# Mutating a nanobody against bacterial glyoxalase

The target, a bacterial glyoxalase: MIIGLGHVAYKVKDLDESLEFYCGKLGLKEAFRLNHENGELMLVYLKVVEGQFIELFPGGIDKGKDEDERIGFKHLCLHVDDIFATLEELKKRGLEIKGQPMMGADGNYQYWIEDPDGNRIELMQIMPGSLQDKAKEL

The starting nanobody, numbered sequentially: QGQLVESGGGLVQPGGSLRLSCADAGDIDYPYRMAWYRQAPGKERELVARININGFLNYADFVKGRFTISRDNAKSTLYLQMNSLKPEDTAMYYCARTNFGEGGRKYWGQGTRVTVSA

In silico complex, binder last:
Amino acid sequence: MIIGLGHVAYKVKDLDESLEFYCGKLGLKEAFRLNHENGELMLVYLKVVEGQFIELFPGGIDKGKDEDERIGFKHLCLHVDDIFATLEELKKRGLEIKGQPMMGADGNYQYWIEDPDGNRIELMQIMPGSLQDKAKEL
Amino acid sequence: QGQLVESGGGLVQPGGSLRLSCADAGDIDYPYRMAWYRQAPGKERELVARININGFLNYADFVKGRFTISRDNAKSTLYLQMNSLKPEDTAMYYCARTNFGEGGRKYWGQGTRVTVSA
Repeated sequence: MIIGLGHVAYKVKDLDESLEFYCGKLGLKEAFRLNHENGELMLVYLKVVEGQFIELFPGGIDKGKDEDERIGFKHLCLHVDDIFATLEELKKRGLEIKGQPMMGADGNYQYWIEDPDGNRIELMQIMPGSLQDKAKEL
Repeated sequence: QGQLVESGGGLVQPGGSLRLSCADAGDIDYPYRMAWYRQAPGKERELVARININGFLNYADFVKGRFTISRDNAKSTLYLQMNSLKPEDTAMYYCARTNFGEGGRKYWGQGTRVTVSA
């Protein structure tokens, strides 16, 4: 039986830049690192919450392709407790924030950000009575 | 939602420079991903440069430091500074805006022509 989402993984162009974004701006905690047998860094795990992680692999190559219209992985959604307070904190941490959260058709607040490699991230506050809130009973 | 209007194209000699502008007559302070694309005759449209909604920059490999994308949020204007132009840069240049809340729907300008020839 599937019991939850475990992690997502990215191959990143500049690991230090990605760590500053995910840890420095978003506030995630580095959980652990693994090295190859030759001592070179293989990956880093970042804890989101209990049992959920973002995994980063260094050495990504930026091809400059437009990913918007391609079939494939589109975005990560991260839940937040208070989207207005979260955006104010992200501004204080130096993330460029424009505009306001939007109410989506599913009845939740959303706001879009991107990581340094252009990976799309949706911040979402789950609202009482939203479609996702109701779907938790399935 | 405004229209995207490109300007600044023209005829230039190899090694020259041009500055393209893209005015968004709609929302001044809306969190869009903005990009420049180009299309040479008989070729597919290709990404040139992108500025992400948080200000991160991405460039196609063929740019090789010759072009600089920037954005003036107060004027809702996207720029492409093009230096060291080559005949291979000859193309119609398009500004694009992506709205993530619409599943990544792109909105396009009509384009501005860049011709690089002796």

All structures and binding changes here are computed predictions rather than measurements.

## Round 1: D29->Y and P31->Y

Q: In the binder's CDR1, D29 grazes target K98 and G99, while P31 rests on target Y111. What happens if both become tyrosine?

A: The pair is expected to reduce affinity. The variant cannot be placed reliably, so the cause is unclear.

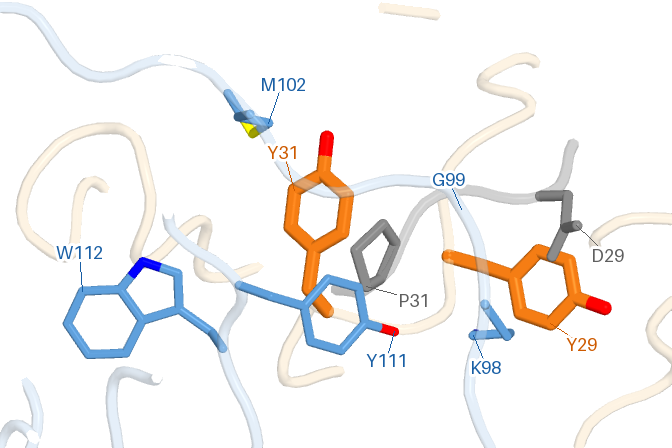
P31->Y and D29->Y overlaid on the earlier pose near target K98, G99 and Y111, with old side chains gray, new ones orange and target residues blue. Only one of the repeated predictions is pictured each time, with dashes for its possible hydrogen bonds; the text counts only contacts that most of the models share.

## Round 2: N52->F, F100->Y and G101->E

Q: Binder N52 contacts target E114, F100 lies against target W112, E114 and R120, and G101 skims target Q110 and W112. How do larger replacements fare?

A: They come out behind in the prediction. No dependable pose emerges, and no single mutation can be blamed.

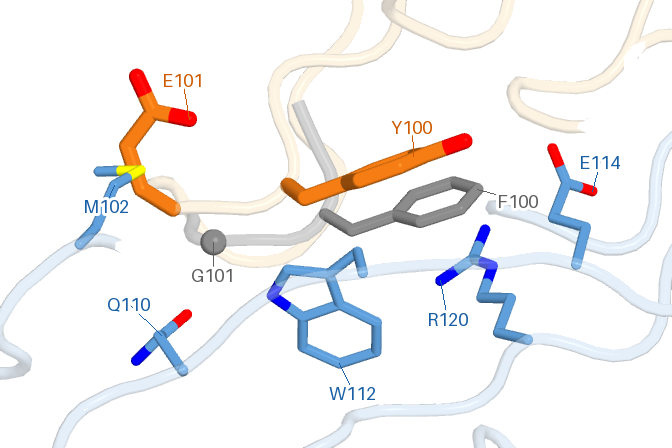
F100->Y and G101->E overlaid on the earlier pose near target W112, E114 and R120.

## Round 3: D29->S, N54->T and F56->L

Q: Binder D29 sits at the interface's edge. In CDR2, N54 meets target L95 and I113 and hydrogen-bonds to the E96 and E114 backbones, while F56 covers target F21, D115 and P116. What if all three change?

A: The combination is predicted to impair binding, and its placement is uncertain.

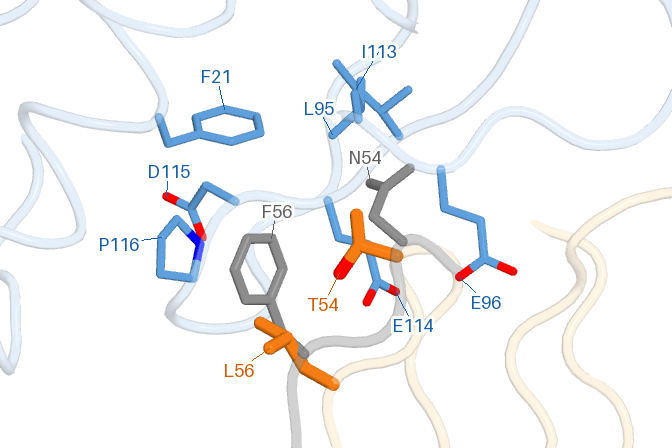
N54->T and F56->L beside target F21, L95, I113 and P116.

## Round 4: F56->L

Q: What does leucine alone do where binder F56 meets target F21, D115 and P116?

A: It is expected to hurt, so the starting design remains the current lead. Leucine may cover this patch less fully than a ring, though no trustworthy pose confirms that.

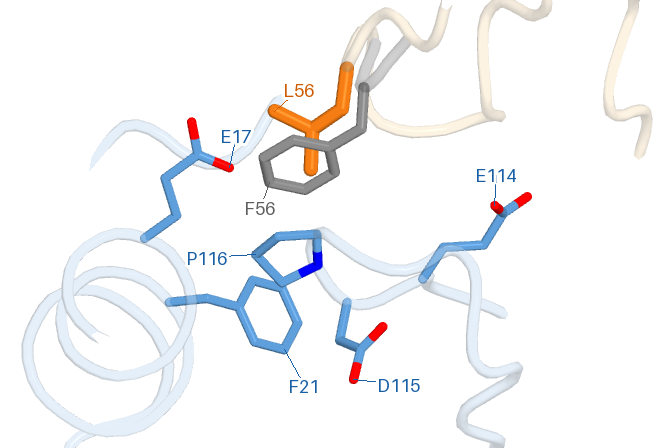
F56->L near target F21, D115 and P116.

## Round 5: G101->P

Q: G101, in the binder's CDR3, only brushes target Q110 and W112. What does proline do here?

A: It is expected to enhance affinity, and this variant becomes the current lead. P101 sits against target M102 and W112, while binder Y30 replaces P31 against target Y111 and hydrogen-bonds to the W112 backbone. Proline probably adds nonpolar surface and stiffens the loop.

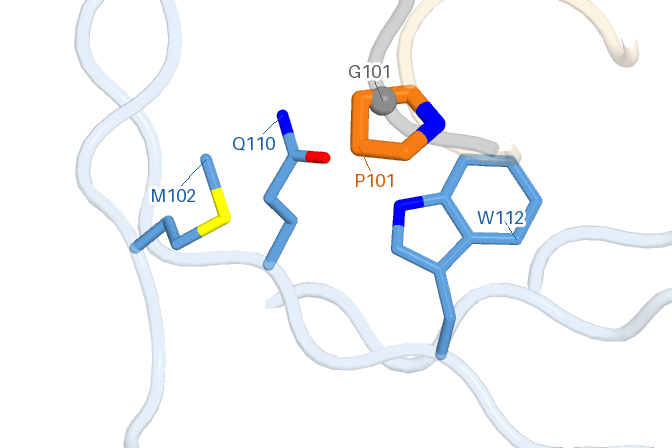
G101->P with target M102, Q110 and W112.

## Round 6: F56->Y

Q: In the current lead, F56 has no persistent target contact. Does adding a hydroxyl matter?

A: The mutation is predicted to be neutral and is set aside. Y56 reaches target E17, F21 and P116, and binder R50 and N52 gain hydrogen bonds to the target backbone. These contacts do not explain the flat result.

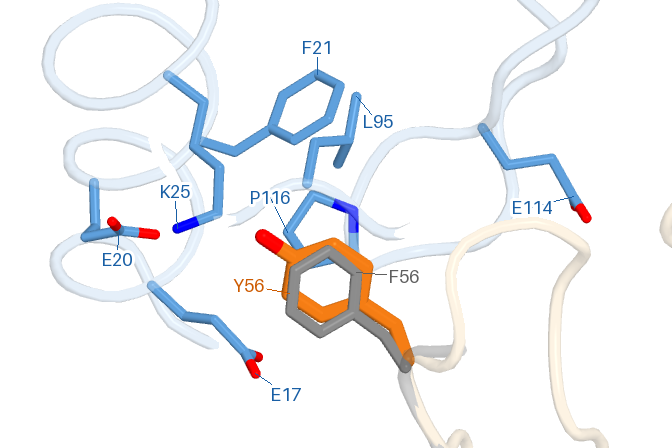
F56->Y near target E17, F21 and P116, with the old binder overlaid on the new pose.

## Round 7: I53->T

Q: Binder I53, in CDR2, lies along target W112, I113 and E114, its backbone hydrogen-bonded to E114. How does the smaller, polar threonine compare?

A: Predicted binding is about unchanged, and the current lead stays. T53 gives up target W112 but keeps I113 and E114, and a new backbone hydrogen bond to target K98 may compensate.

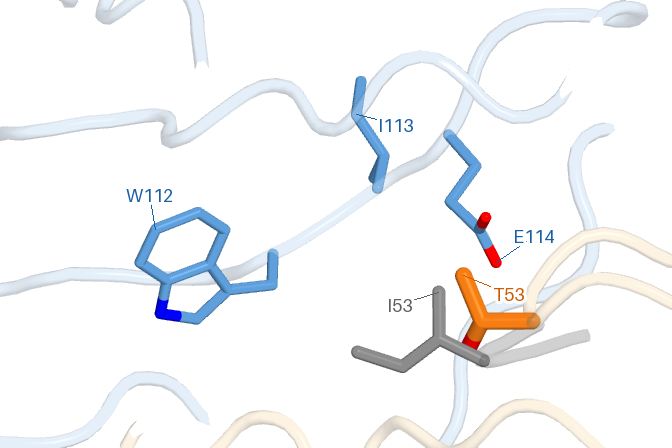
I53->T alongside target W112, I113 and E114.

## Round 8: R33->L

Q: R33, in the binder's CDR1, forms salt bridges with target D68 and E114 and hydrogen-bonds to the G118 backbone, but sits near the target's positive R120. What does uncharged leucine do?

A: It is predicted to be strongly deleterious and is dropped. There is no reliable pose, but leucine cannot make those polar interactions, which likely outweigh any repulsion from R120.

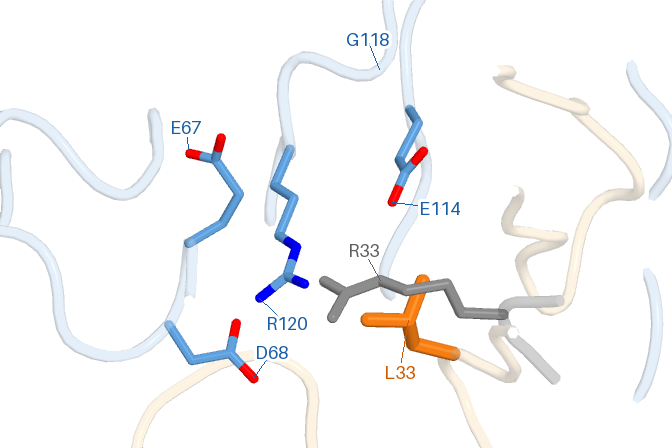
R33->L among target D68, E114, G118 and R120.

## Round 9: I28->T, I53->T and F56->Y

Q: Binder I28, in CDR1, and F56 lack stable target contacts, while I53 lines target W112 through E114. How do these mutations fare together?

A: They come out ahead in the prediction, and all enter the current lead. T28 grazes target K98, T53 hydrogen-bonds to target E114, and Y56 meets target E17, F21 and P116. Binder Y32 also gains a hydrogen bond to K98. Since I53->T and F56->Y are each predicted neutral, the gain may come from I28->T or from the combination.

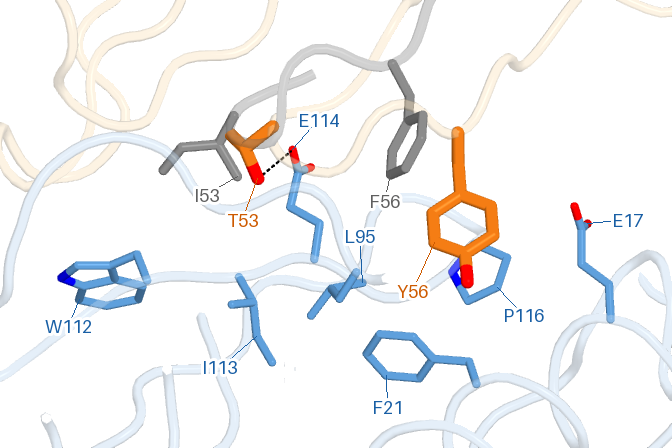
I53->T and F56->Y with target E17, F21, E114 and P116.

## Round 10: G55->K and Y56->H

Q: In CDR2, binder G55 lightly touches target E96, and Y56 rests on target E17, F21 and P116. What about lysine and histidine?

A: They are expected to reduce affinity sharply and are discarded. With the pose uncertain, lost glycine flexibility and a smaller ring are only possible explanations.

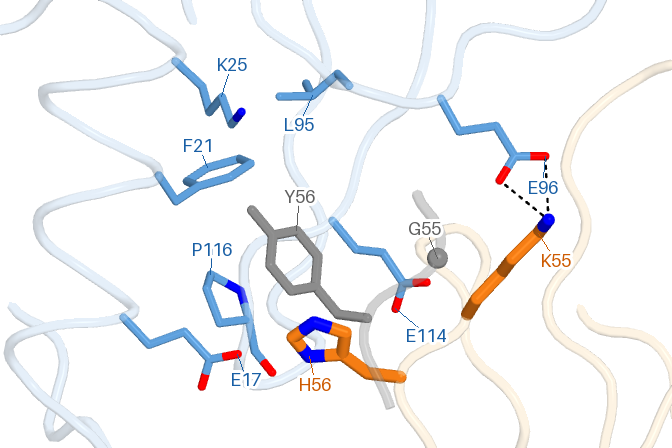
Y56->H and G55->K near target E17, F21, E96 and P116.

## Round 11: G55->Q and Y56->R

Q: What if binder G55, beside target E96, becomes glutamine, and Y56, against target E17, F21 and P116, becomes arginine?

A: This pair falls far behind in the prediction. Q55 only skims E96, while R56 forms a salt bridge with E17 and keeps P116 but loses F21. Binder Y32 also lets go of target K98. The new charge pair apparently cannot offset the other changes.

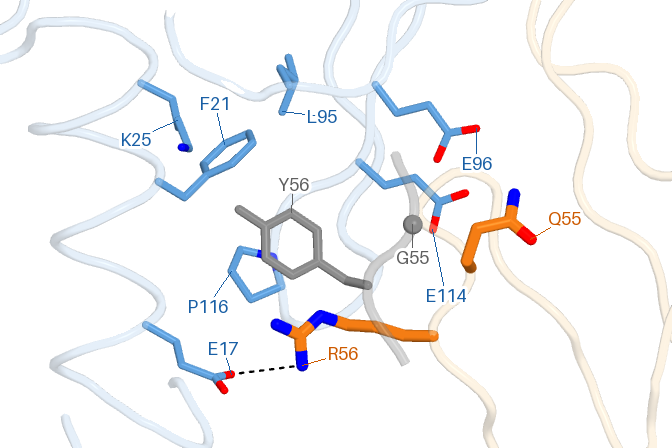
Y56->R and G55->Q near target E17, F21, E96 and P116.

## Round 12: K106->R

Q: K106, in the binder's CDR3, forms salt bridges with target D66 and D68. Does the kind of positive side chain matter?

A: Arginine is predicted to improve binding and joins the current lead. It keeps those bridges and adds target E69, probably because its broad guanidinium group spans more of this acidic loop.

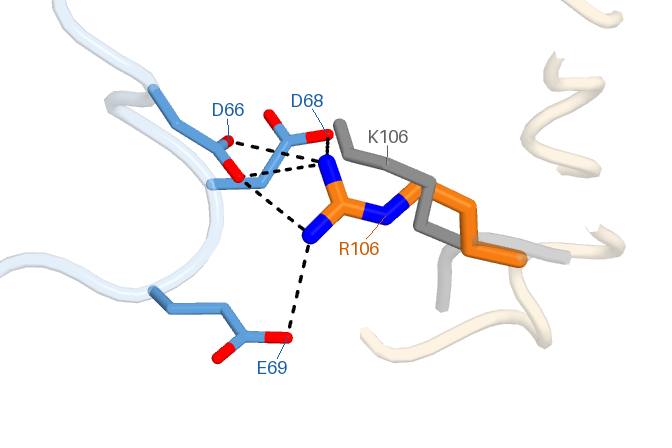
K106->R facing target D66, D68 and E69.

## Round 13: N54->V

Q: Binder N54 touches target L95 and I113 and hydrogen-bonds to the E96 and E114 backbones. What happens with nonpolar valine?

A: The prediction is essentially level, so N54 stays. V54 retains L95 and I113 and bonds backbone to backbone with E96, suggesting that the side-chain amide is dispensable.

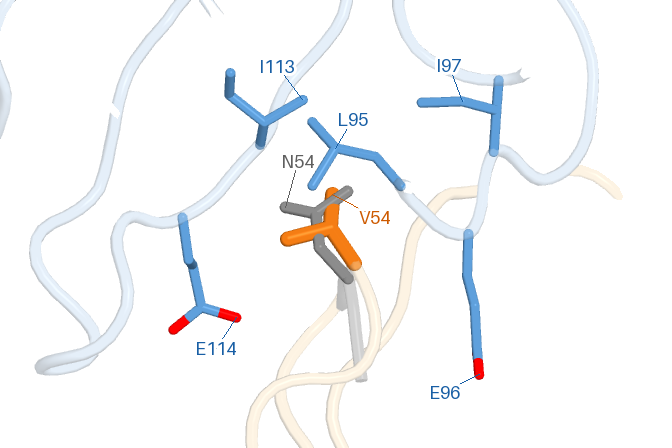
N54->V beside target L95, E96 and I113.

## Round 14: R50->H

Q: Binder R50, in CDR2, hydrogen-bonds to the backbone of target D117. How does histidine compare?

A: It is expected to hurt and is not kept. H50 merely brushes target G118, probably being too short to preserve the bond. A new salt bridge between binder D27 and target K98 seems not to compensate.

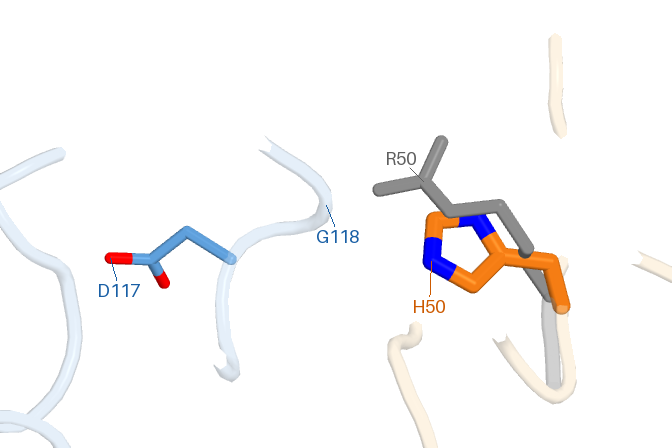
R50->H near target D117 and G118.

## Round 15: Y56->N and F100->M

Q: Binder Y56 covers target E17, F21 and P116, and F100 covers target W112, E114 and R120. What follows from replacing both rings?

A: The pair is predicted to impair binding severely, leaving the current lead in place. No credible pose emerges, and the two effects cannot be separated.

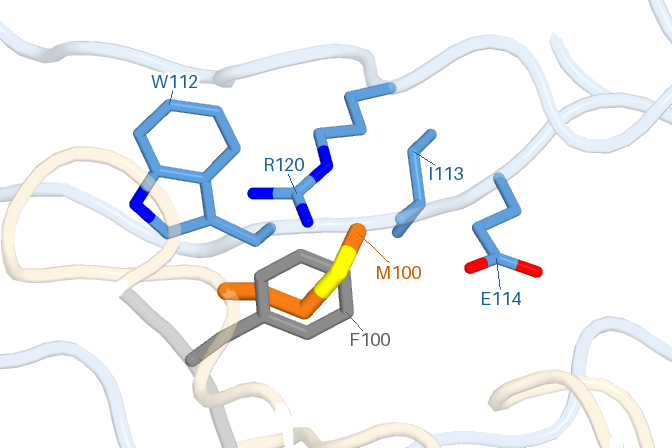
F100->M with target W112, E114 and R120.

## Round 16: N54->L

Q: What does leucine do where binder N54 contacts target L95, I113 and the nearby backbone?

A: It is expected to make little difference and is left out. L54 touches target F21, L95 and I113, so added nonpolar contact may balance the lost hydrogen bonds.

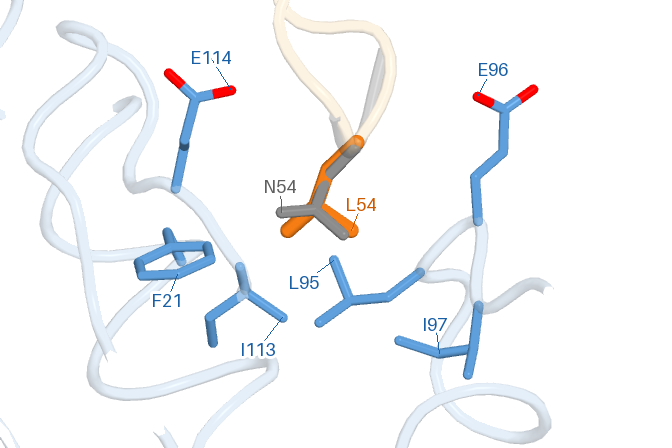
N54->L among target F21, L95 and I113.

## Round 17: M34->T and F100->L

Q: Binder M34, in CDR1, makes no lasting target contact, while F100 lies on target W112, E114 and R120. What do threonine and leucine bring?

A: Together they are predicted to be beneficial, and both are kept. L100 holds the same partners, adds target I113 and makes a backbone hydrogen bond to R120. Leucine may fit this strand surface more closely, but T34, still without a stable contact, could contribute indirectly.

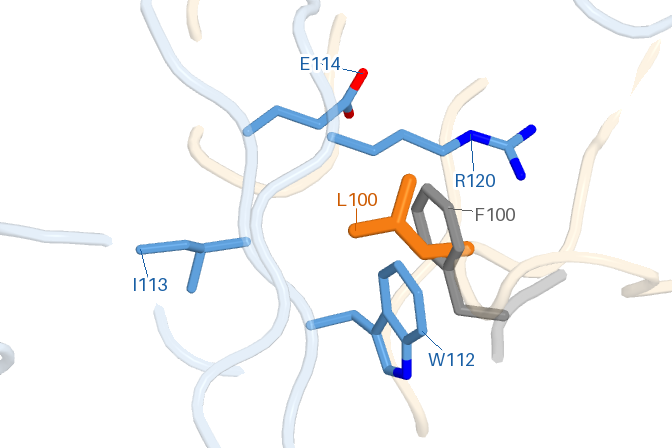
F100->L against target W112, I113, E114 and R120.

## The resulting design

The best design comes from round 17 and carries I28->T, M34->T, I53->T, F56->Y, F100->L, G101->P and K106->R. It comes out far ahead of the start in the prediction, with moderate confidence in its modelled interface.

Its sequence: QGQLVESGGGLVQPGGSLRLSCADAGDTDYPYRTAWYRQAPGKERELVARINTNGYLNYADFVKGRFTISRDNAKSTLYLQMNSLKPEDTAMYYCARTNLPEGGRRYWGQGTRVTVSA

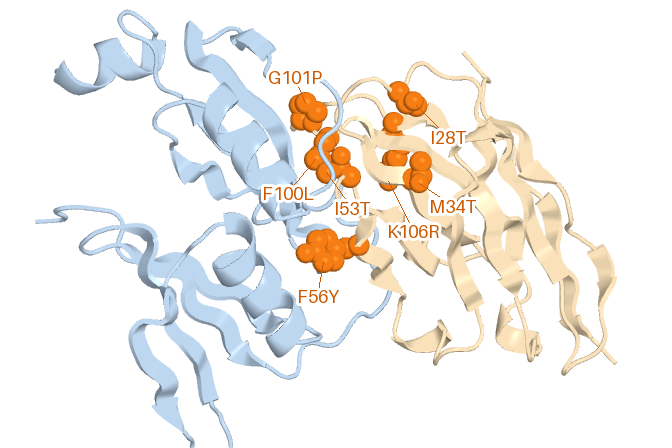
The final complex, with the target pale blue, the binder pale orange and mutated side chains as orange spheres.

## What this target wants

The predictions favor arginines facing the target's acidic groups and backbone: binder R33 for target D68 and E114, R106 for the loop around target D66 and D68, and R50 for the target's D117 backbone.

Against the target's W112 strand, they favor compact nonpolar CDR3 residues: proline at binder position 101 and, at least alongside T34, leucine at 100. Binder position 56 appears to prefer phenylalanine or tyrosine near target F21 and P116. Its neighbors are more permissive, with isoleucine or threonine tolerated at 53, and asparagine, valine or leucine at 54.

The predictions argue against giving up binder R33, R50 or the six-membered ring at 56. Larger residues at 29, 31, 52 and 55 also warrant caution, although that evidence comes only from combined mutations.